Engineer: The target is a vertebrate glutaredoxin-like protein, possibly just one domain of it, and the binder is an antibody Fv.

Target sequence: TTFSPSDLKNFLIYTLTLFLSNFNICFNKPCPLCDEAKEVLEPYKKRFILQEVDITLPENSGWYDKYKYDIPVFHFNGKFLMKHRVDIQKFEDRLRKLELQSEGSQ

Starting design: VH: QVQLQESGPGLVKPSETLSLTCTVSGGLDSGSYWSWIRQPPGKGLEWIGYINSSGIPNYNPSLKSRVTISVDTAKNQFSLNLNSVTAADTAVYYCARAETVYESEDYEYHAMDVWGQGTPVTVSS VL: DIVMTQSPLSLPVTPGEPASMSCRSSQSLLDDDGYNELDWYLQKPGQSPQLLIYLASKRFSGVSDRFSGSGSGTNFTLKISRVEAEDVGVYYCMQTDLQPYTFGPGTKVDIK

Here is the predicted structure of the unmutated complex.
């Protein structure tokens, strides 16, 4: 199947934001649930952009205050989706909904 | 108590770029989404888009080709640039904060809980 | 895009009496978790919008209990149990289920 420039543009506008911790502490580095999440989502990597937000960085203190006990937390296109472990059905449903809306933005 | 204030020129010539800035008193909280909304004279509201402090925006597809939203955390500001304006872009422009208003164990919801005063922009020759 | 409609577009009211207005969406606003992603805003004359109701039925902090929201799926209602003069303005519903987020055309509430 031949991709058009508009198809690539549509894939690039779907952003999954993963709030995580990358700190270098012996118990919790890197985030094991975050690594698990990336593995489960690997088959879908061409259909969204992954943005990682390290909540321990000083510029992310607001996210730290919200999510320090809940990581990993997932937002999809800026809207809360899920936390802790990937619910693949919920992710697929949200992604498909966005893809259908983008194709049928008529 | 967070307060938002829009600023920028009130008159823009057709085909030029509309540039607005929203200044956030109390700090540009990294845990929120920062939004732009507009309201043409005598009409309803239109969502333009938003950005989080990490700099990834989401835009209304009808405006995506012309709009850029950016953030400057050092200045506690986020901005709107709208290229190639026409008379149809004449409106009052609002900035707003989208913040968590509801949460439970496995659910979280954001809503626009604080709005700026709005700034009128006229596109005219 | 999800099209939002509101009725009536103009609602003359008498202080002390109840008022009701409706909002409809072109498709269901139920999200994956069973919440209706519909917010209500009030824009008083000369002011910016202010949040009244979120998730169809939940009152925002500080909003009078005279306001109540209800409905599900595609049909939503905002009620004011006893109208006061300060309730004058335009009431907008807004869906956040699917981008682009869209507003209804508004119901203008005025004292008759």
């Amino acid at each position: 199947t031949t991709f058009s420039p508009s198809d690539l543009k549509n894939f690039l506008i779907y952003t999954l934001t993963l709030f995580l911790s990358n700190f270098n502490i012996c118990f919790n580095k890197p985030c094991p649930l975050c690594d698990e999440a990336k593995e489960v989502l690997e088959p879908y990597k061409k259909r969204f952009i992954l943005q990682e937000v390290d909540i321990t960085l000083p510029e992310n203190s607001g996210w730290y205050d919200k999510y320090k006990y809940d990581i990993p937390v997932f937002h999809f296109n800026g809207k809360f989706l899920m936390k802790h472990r990937v619910d693949i059905q919920k992710f697929e449903d949200r992604l498909r909904k966005l893809e259908l809306q983008s194709e049928g933005s008529q | 108590q967070v307060q938002l204030q829009e600023s920028g020129p009130g008159l823009v010539k057709p085909s030029e770029t509309l540039s607005l800035t929203c200044t956030v008193s109390g700090g540009l909280d990294s845990g929120s989404y920062w939004s732009w909304i507009r309201q043409p004279p005598g009409k309803g509201l239109e969502w333009i888009g938003y950005i989080n402090s990490s700099g990834i925006p989401n835009y209304n597809p009808s405006l995506k080709s012309r709009v850029t939203i950016s953030v400057d955390t050092a200045k506690n500001q986020f901005s709107l640039n709208l290229n190639s304006v026409t008379a149809a872009d004449t409106a009052v422009y609002y900035c707003a904060r989208a913040e968590t208003v509801y949460e439970s164990e496995d659910y979280e919801y954001h809503a626009m809980d604080v709005w700026g005063q709005g700034t009128p922009v006229t596109v005219s020759s | 895009d999800i099209v939002m409609t509101q009725s009536p577009l103009s609602l003359p009211v008498t202080p002390g009496e109840p008022a009701s207005m409706s909002c409809r969406s072109s498709q269901s606003l139920l999200d994956d978790d069973g919440y209706n992603e519909l917010d209500w805003y009030l824009q008083k004359p000369g002011q910016s919008p202010q949040l009244l109701i979120y998730l169809a039925s939940k009152r925002f902090s500080g909003v009078s209990d005279r306001f109540s929201g209800s409905g599900s799926g595609t049909n939503f209602t905002l009620k004011i149990s006893r109208v006061e003069a300060e309730d004058v303005g335009v009431y907008y519903c807004m869906q956040t289920d699917l981008q682009p987020y869209t507003f209804g055309p508004g119901t203008k509430v005025d004292i008759k």

Where does the antibody sit?

Analyst: It covers strands and loops around His75 and Lys79, plus helices bearing Trp63, Lys66, Lys90 and Lys97. All structures and binding effects here are computed, not measured. Numbering is sequential along each chain; H: marks heavy-chain residues, L: marks light-chain residues, and target residues have no prefix.

Engineer: The first step mutates H:Ile56 to Thr, H:Asn58 to Asp and L:Leu98 to Glu. What happens?

Analyst: It is predicted to be neutral, so the baseline stays. In CDR-H2, isoleucine rests against Thr15 and Gln51, while the smaller threonine only grazes Gln51. The other two positions keep their partners, and new contacts from H:Asn52 and H:Ser54 may compensate.

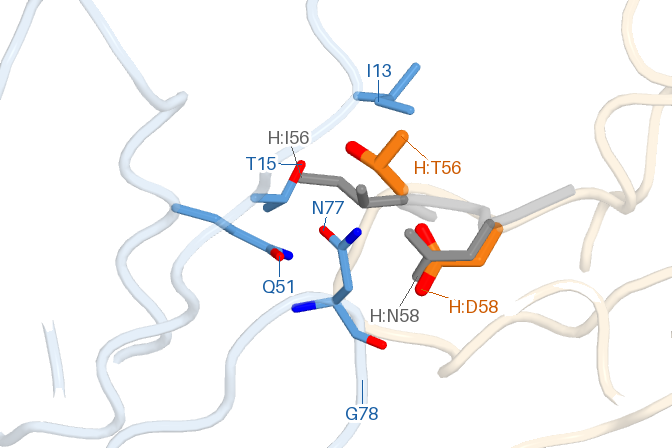
H:Ile56 to Thr and H:Asn58 to Asp near Thr15, Gln51 and Asn77, with old side chains gray, new ones orange and target residues blue. The close-ups each come from a single predicted structure, whose polar contacts are dashed; some don't hold up in repeat predictions, and the text doesn't count them.

Engineer: What about H:Ser32 to Ala, H:Asp106 to Pro and L:Asp97 to Trp?

Analyst: That comes out behind in the prediction, with no reliable placement on the target. In CDR-L3, L:Asp97 forms a salt bridge with Lys97 that tryptophan cannot make. Proline might also distort CDR-H3.

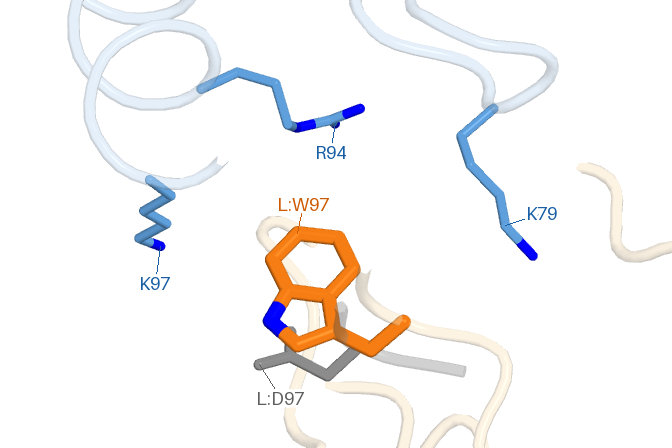
L:Asp97 to Trp beside Lys79, Arg94 and Lys97.

Engineer: And H:Ile56 to Asp, H:Asp106 to Leu and H:Tyr107 to Met?

Analyst: The variant is predicted to bind far worse, and its position is uncertain. The two original CDR-H3 residues only brush the target. Aspartate puts a charge where isoleucine packs against Thr15 and Gln51, which may be costly.

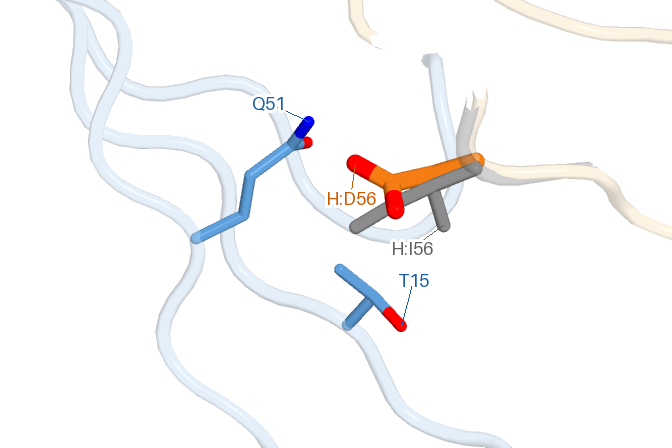
H:Ile56 to Asp near Thr15 and Gln51, overlaid on the baseline pose.

Engineer: How do H:Ile56 to Phe, H:Glu99 to Asn and L:Glu37 to Leu fare?

Analyst: They are predicted to strengthen binding, and all carry into the new baseline. The phenyl ring lies against Gln51 and Val53, trading Thr15 for a hydrophobic partner. In CDR-H3, H:Asn99 replaces a salt bridge to Lys66 with a hydrogen bond. In CDR-L1, L:Leu37 exchanges a salt bridge to Lys79 for packing, which lysine's long hydrocarbon stem allows. No single mutation can take the credit.

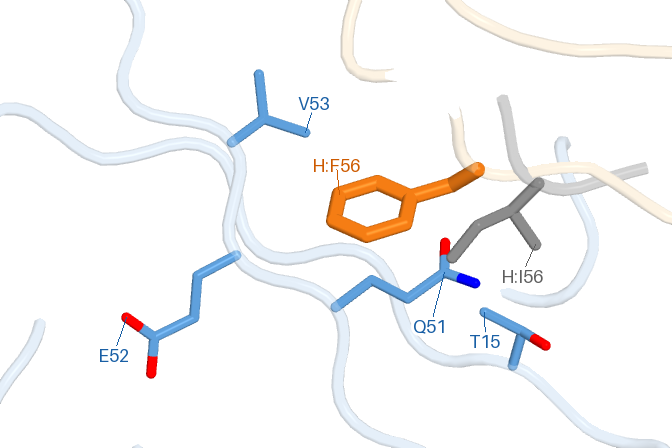
H:Ile56 to Phe among Thr15, Gln51, Glu52 and Val53.

Engineer: What follows from H:Gly31 to Leu, H:Ser32 to Asn and H:Tyr102 to Thr?

Analyst: The step is predicted to be deleterious. In CDR-H1, the glycine backbone hydrogen-bonds to Lys66; leucine instead presses against Gly62, Trp63 and Lys66. H:Tyr33 loses its packing on His75, and H:Phe56 on Val53, so the added bulk may displace its neighbors. The other two positions have little or no contact before or after.

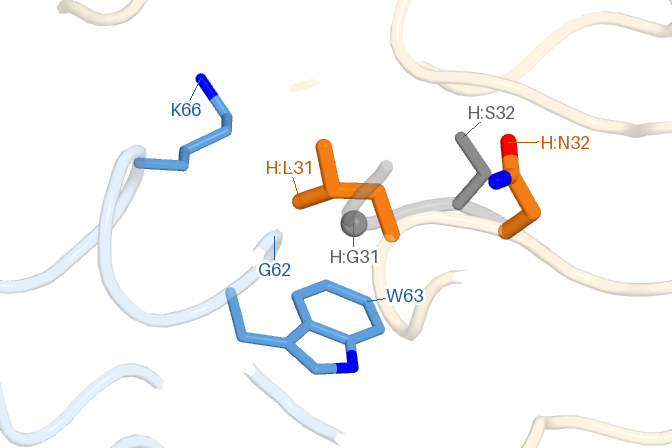
H:Gly31 to Leu and H:Ser32 to Asn beside Gly62, Trp63 and Lys66.

Engineer: Suppose H:Gly31 to Leu comes with H:Ala111 to Ile?

Analyst: The pair is predicted to be very harmful, leaving no dependable pose. Leucine may crowd the Trp63 helix. H:Ala111 has no stable target contact, so any effect there is probably indirect.

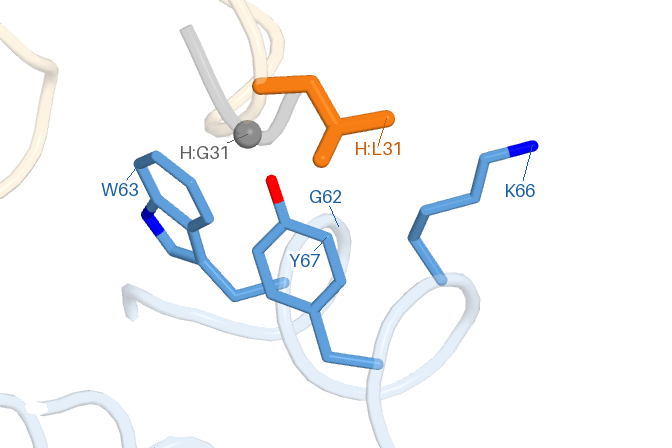
H:Gly31 to Leu near Gly62, Trp63, Lys66 and Tyr67.

Engineer: What about H:Ser53 to Leu, H:Ser54 to Met and L:Asp33 to Asn?

Analyst: They are predicted to weaken binding. Both CDR-H2 serines hydrogen-bond to Asn60, and H:Ser53 also to the Glu59 backbone. Their greasy replacements lose those bonds: leucine skims Trp63, and methionine settles against Trp63 and His75. The antibody shifts, and H:Tyr33 no longer packs on those rings. In CDR-L1, the salt bridge to Lys90 becomes a hydrogen bond.

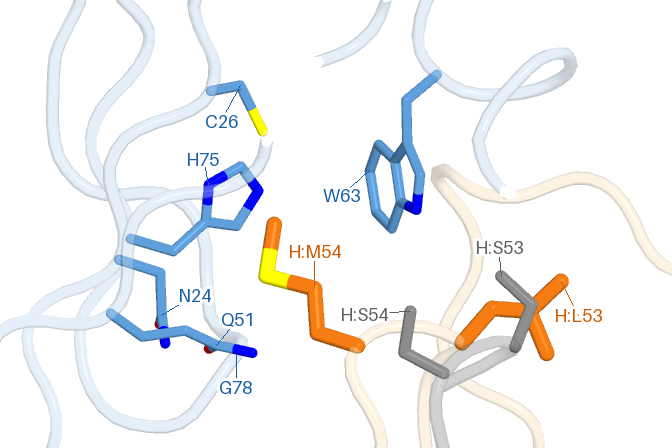
H:Ser54 to Met and H:Ser53 to Leu near Trp63 and His75, with the old binder overlaid on the new pose.

Engineer: And H:Ser32 to Arg with L:Asp33 to Leu?

Analyst: This falls far behind in the prediction, without a trustworthy pose. Leucine cannot pair with the charge of Lys90, and arginine brings bulk and positive charge where serine just grazes Trp63. Either could be responsible.

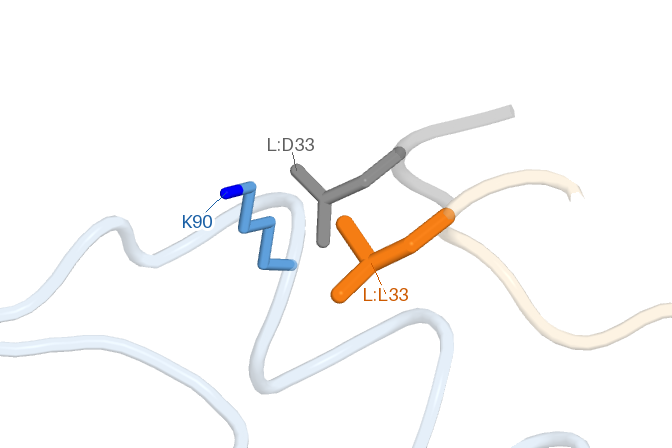
L:Asp33 to Leu beside Lys90.

Engineer: How about H:Gly31 to Val, H:Tyr33 to Leu and H:Asn58 to Ser?

Analyst: That design is predicted to bind worse. Tyrosine packs against Trp63, His75 and Gly78 and hydrogen-bonds to His75; leucine, lacking ring and hydroxyl, only brushes Gly78. Valine packs on Gly62 and Trp63 but loses the backbone bond to Lys66, and position 58 loses its faint contacts. New CDR-H3 salt bridges to Lys66 apparently do not compensate.

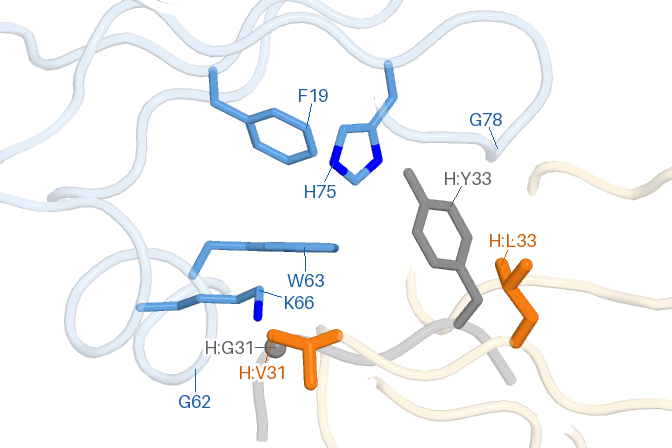
H:Gly31 to Val and H:Tyr33 to Leu near Gly62, Trp63, His75 and Gly78.

Engineer: What do H:Ser30 to Gly, H:Tyr107 to Asn and L:Ser28 to Gly do?

Analyst: They are predicted to be strongly deleterious, and no pose is convincing. All three original residues touch the target only lightly, so contacts do not explain this. The glycines might loosen their loops.

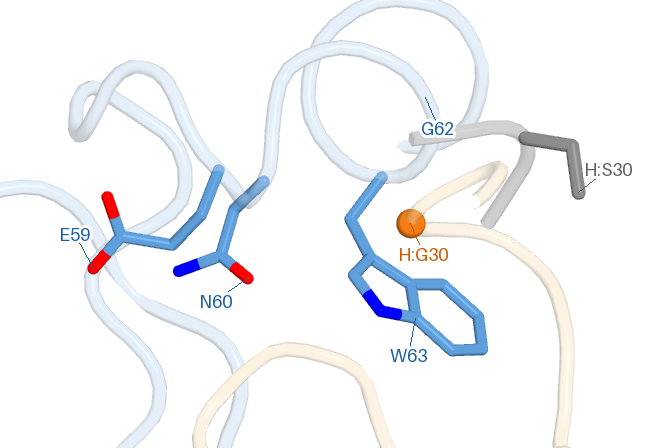
H:Ser30 to Gly near Asn60, Gly62 and Trp63, overlaid on the baseline pose.

Engineer: And H:Gly31 to Trp, H:Ser53 to Arg and L:Asp97 to Tyr?

Analyst: Binding is predicted to weaken greatly, with the placement unresolved. Large side chains replace small residues that hydrogen-bond to Lys66, Glu59 and Asn60, so crowding is plausible. Tyrosine also removes the charge partner of Lys97.

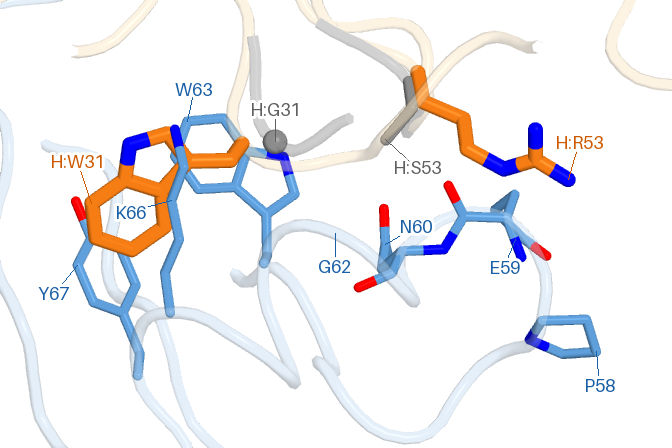
H:Gly31 to Trp and H:Ser53 to Arg near Glu59, Asn60, Trp63 and Lys66, overlaid on the baseline pose.

Engineer: What about H:Ser30 to Leu, H:Tyr50 to His and H:Ser54 to Tyr?

Analyst: The set is predicted to bind much worse and finds no reliable pose. In CDR-H2, H:Tyr50 hydrogen-bonds to the backbone of Asn77 and Gly78, which the shorter histidine may not reach. Bulk replacing the serines could obstruct the surface around Asn60 and Gly62.

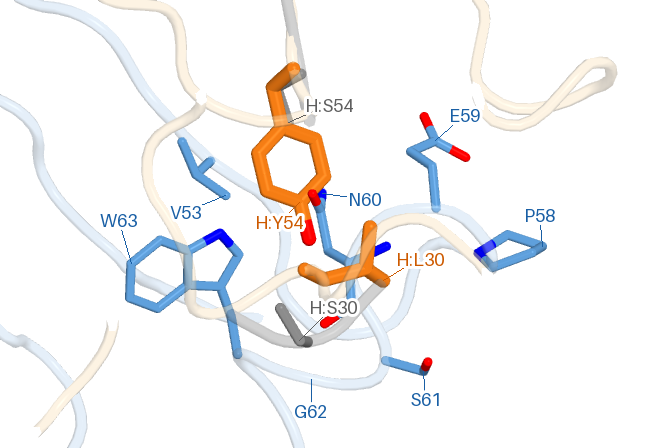
H:Ser30 to Leu and H:Ser54 to Tyr near Val53, Asn60 and Gly62, overlaid on the baseline pose.

Engineer: How do H:Asn99 to Arg and L:Tyr101 to Phe compare?

Analyst: They come out far behind in the prediction, with an uncertain pose. Arginine brings a positive charge toward Lys66, where glutamate and asparagine each find a partner. Phenylalanine lacks the hydroxyl available for L:Tyr101's hydrogen bond to the Asn77 backbone.

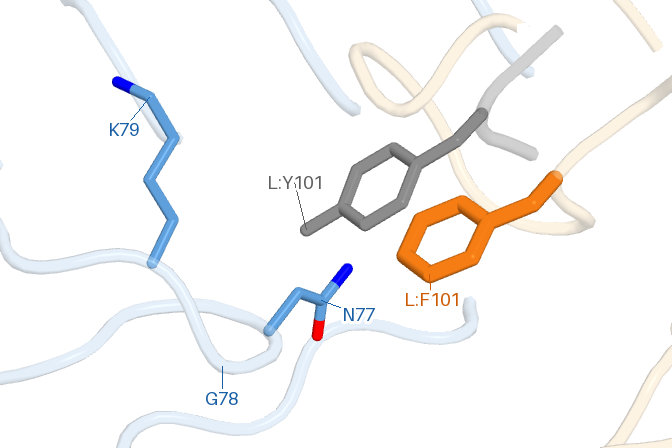
L:Tyr101 to Phe beside Asn77, Gly78 and Lys79.

Engineer: And H:Ser32 to Asn with H:Ser53 to Gly?

Analyst: The pair is predicted to be beneficial and enters the baseline. Asparagine only grazes Trp63 and Lys66, and glycine gives up the bonds to Glu59 and Asn60. The gain may come from neighbors settling in: H:Ser54 now packs on Val53 and hydrogen-bonds to Trp63, as does the H:Ser30 backbone.

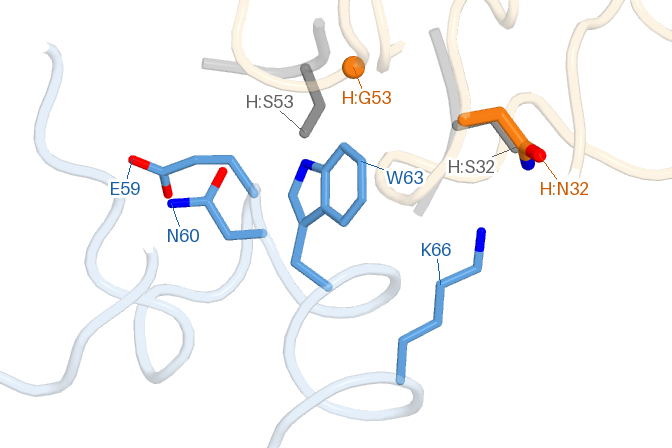
H:Ser53 to Gly and H:Ser32 to Asn near Glu59, Asn60, Trp63 and Lys66.

Engineer: What happens with H:Asp29 to Ile, H:Gly53 to Ser and H:His110 to Asn?

Analyst: This comes out ahead in the prediction and becomes the baseline. The restored serine now hydrogen-bonds to Trp63. Positions 29 in CDR-H1 and 110 in CDR-H3 lose their slight contacts, while H:Asn99 loses its bond to Lys66 and H:Ser30 its backbone bond to Trp63. The contacts do not clearly explain the gain.

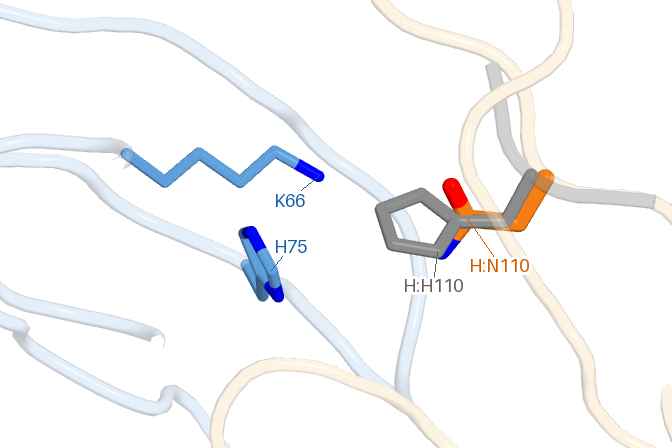
H:His110 to Asn near Lys66 and His75.

Engineer: What about H:Gly31 to Leu with H:Glu103 to Ile?

Analyst: It is predicted to be harmful. Leucine packs against Gly62, Trp63 and Lys66, where glycine makes only light contact, but H:Ser30 rearranges its bonds and H:Ser54 loses its bond to Trp63. Position 103 has no lasting contact either way, so crowding at 31 seems the likelier cause.

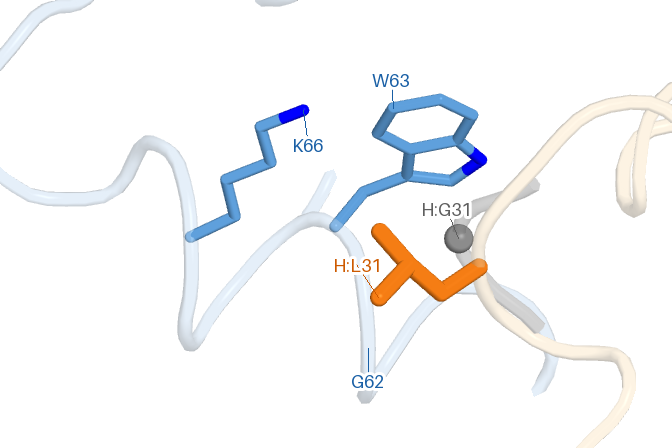
H:Gly31 to Leu beside Gly62, Trp63 and Lys66.

Engineer: Which design is best overall?

Analyst: The current baseline is predicted to bind far better than the start, with moderate confidence in its interface. It carries H:Asp29 to Ile, H:Ser32 to Asn, H:Ile56 to Phe, H:Glu99 to Asn, H:His110 to Asn and L:Glu37 to Leu.

Final design: VH: QVQLQESGPGLVKPSETLSLTCTVSGGLISGNYWSWIRQPPGKGLEWIGYINSSGFPNYNPSLKSRVTISVDTAKNQFSLNLNSVTAADTAVYYCARANTVYESEDYEYNAMDVWGQGTPVTVSS VL: DIVMTQSPLSLPVTPGEPASMSCRSSQSLLDDDGYNLLDWYLQKPGQSPQLLIYLASKRFSGVSDRFSGSGSGTNFTLKISRVEAEDVGVYYCMQTDLQPYTFGPGTKVDIK

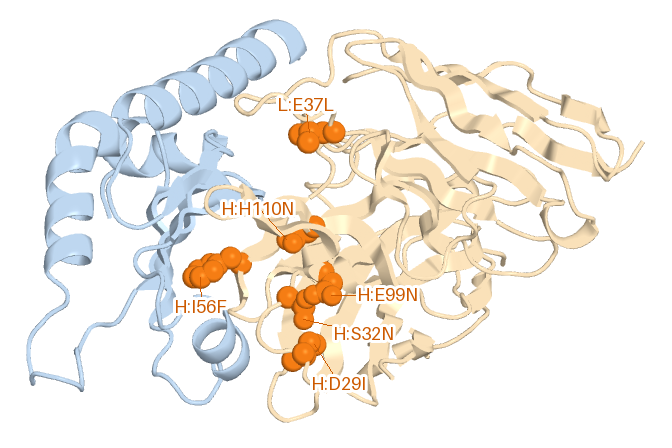
The final complex, with the target pale blue, the binder pale orange and side chains that differ from the start as orange spheres.

Engineer: What does this target want from a binder?

Analyst: The predictions favor aromatic side chains at the center: H:Tyr33 against Trp63 and His75, H:Tyr50 at Asn77 and Gly78, and H:Phe56 on Gln51 and Val53. Around Asn60 and Trp63 they favor small residues, with glycine at H:31, serine at H:30 and H:54, and serine or glycine at H:53. In CDR-H3, H:Thr100 and H:Glu108 hydrogen-bond to Lys66 and Tyr67. L:Asp32, L:Asp33 and L:Asp97 supply negative charge for Arg94, Lys90 and Lys97, while Lys79 accepts leucine packing.

The predictions disfavor bulk at those small positions, arginine near Trp63 and Lys66, and loss of the aspartates at L:33 and L:97. Every step combines mutations, so these preferences remain inferences.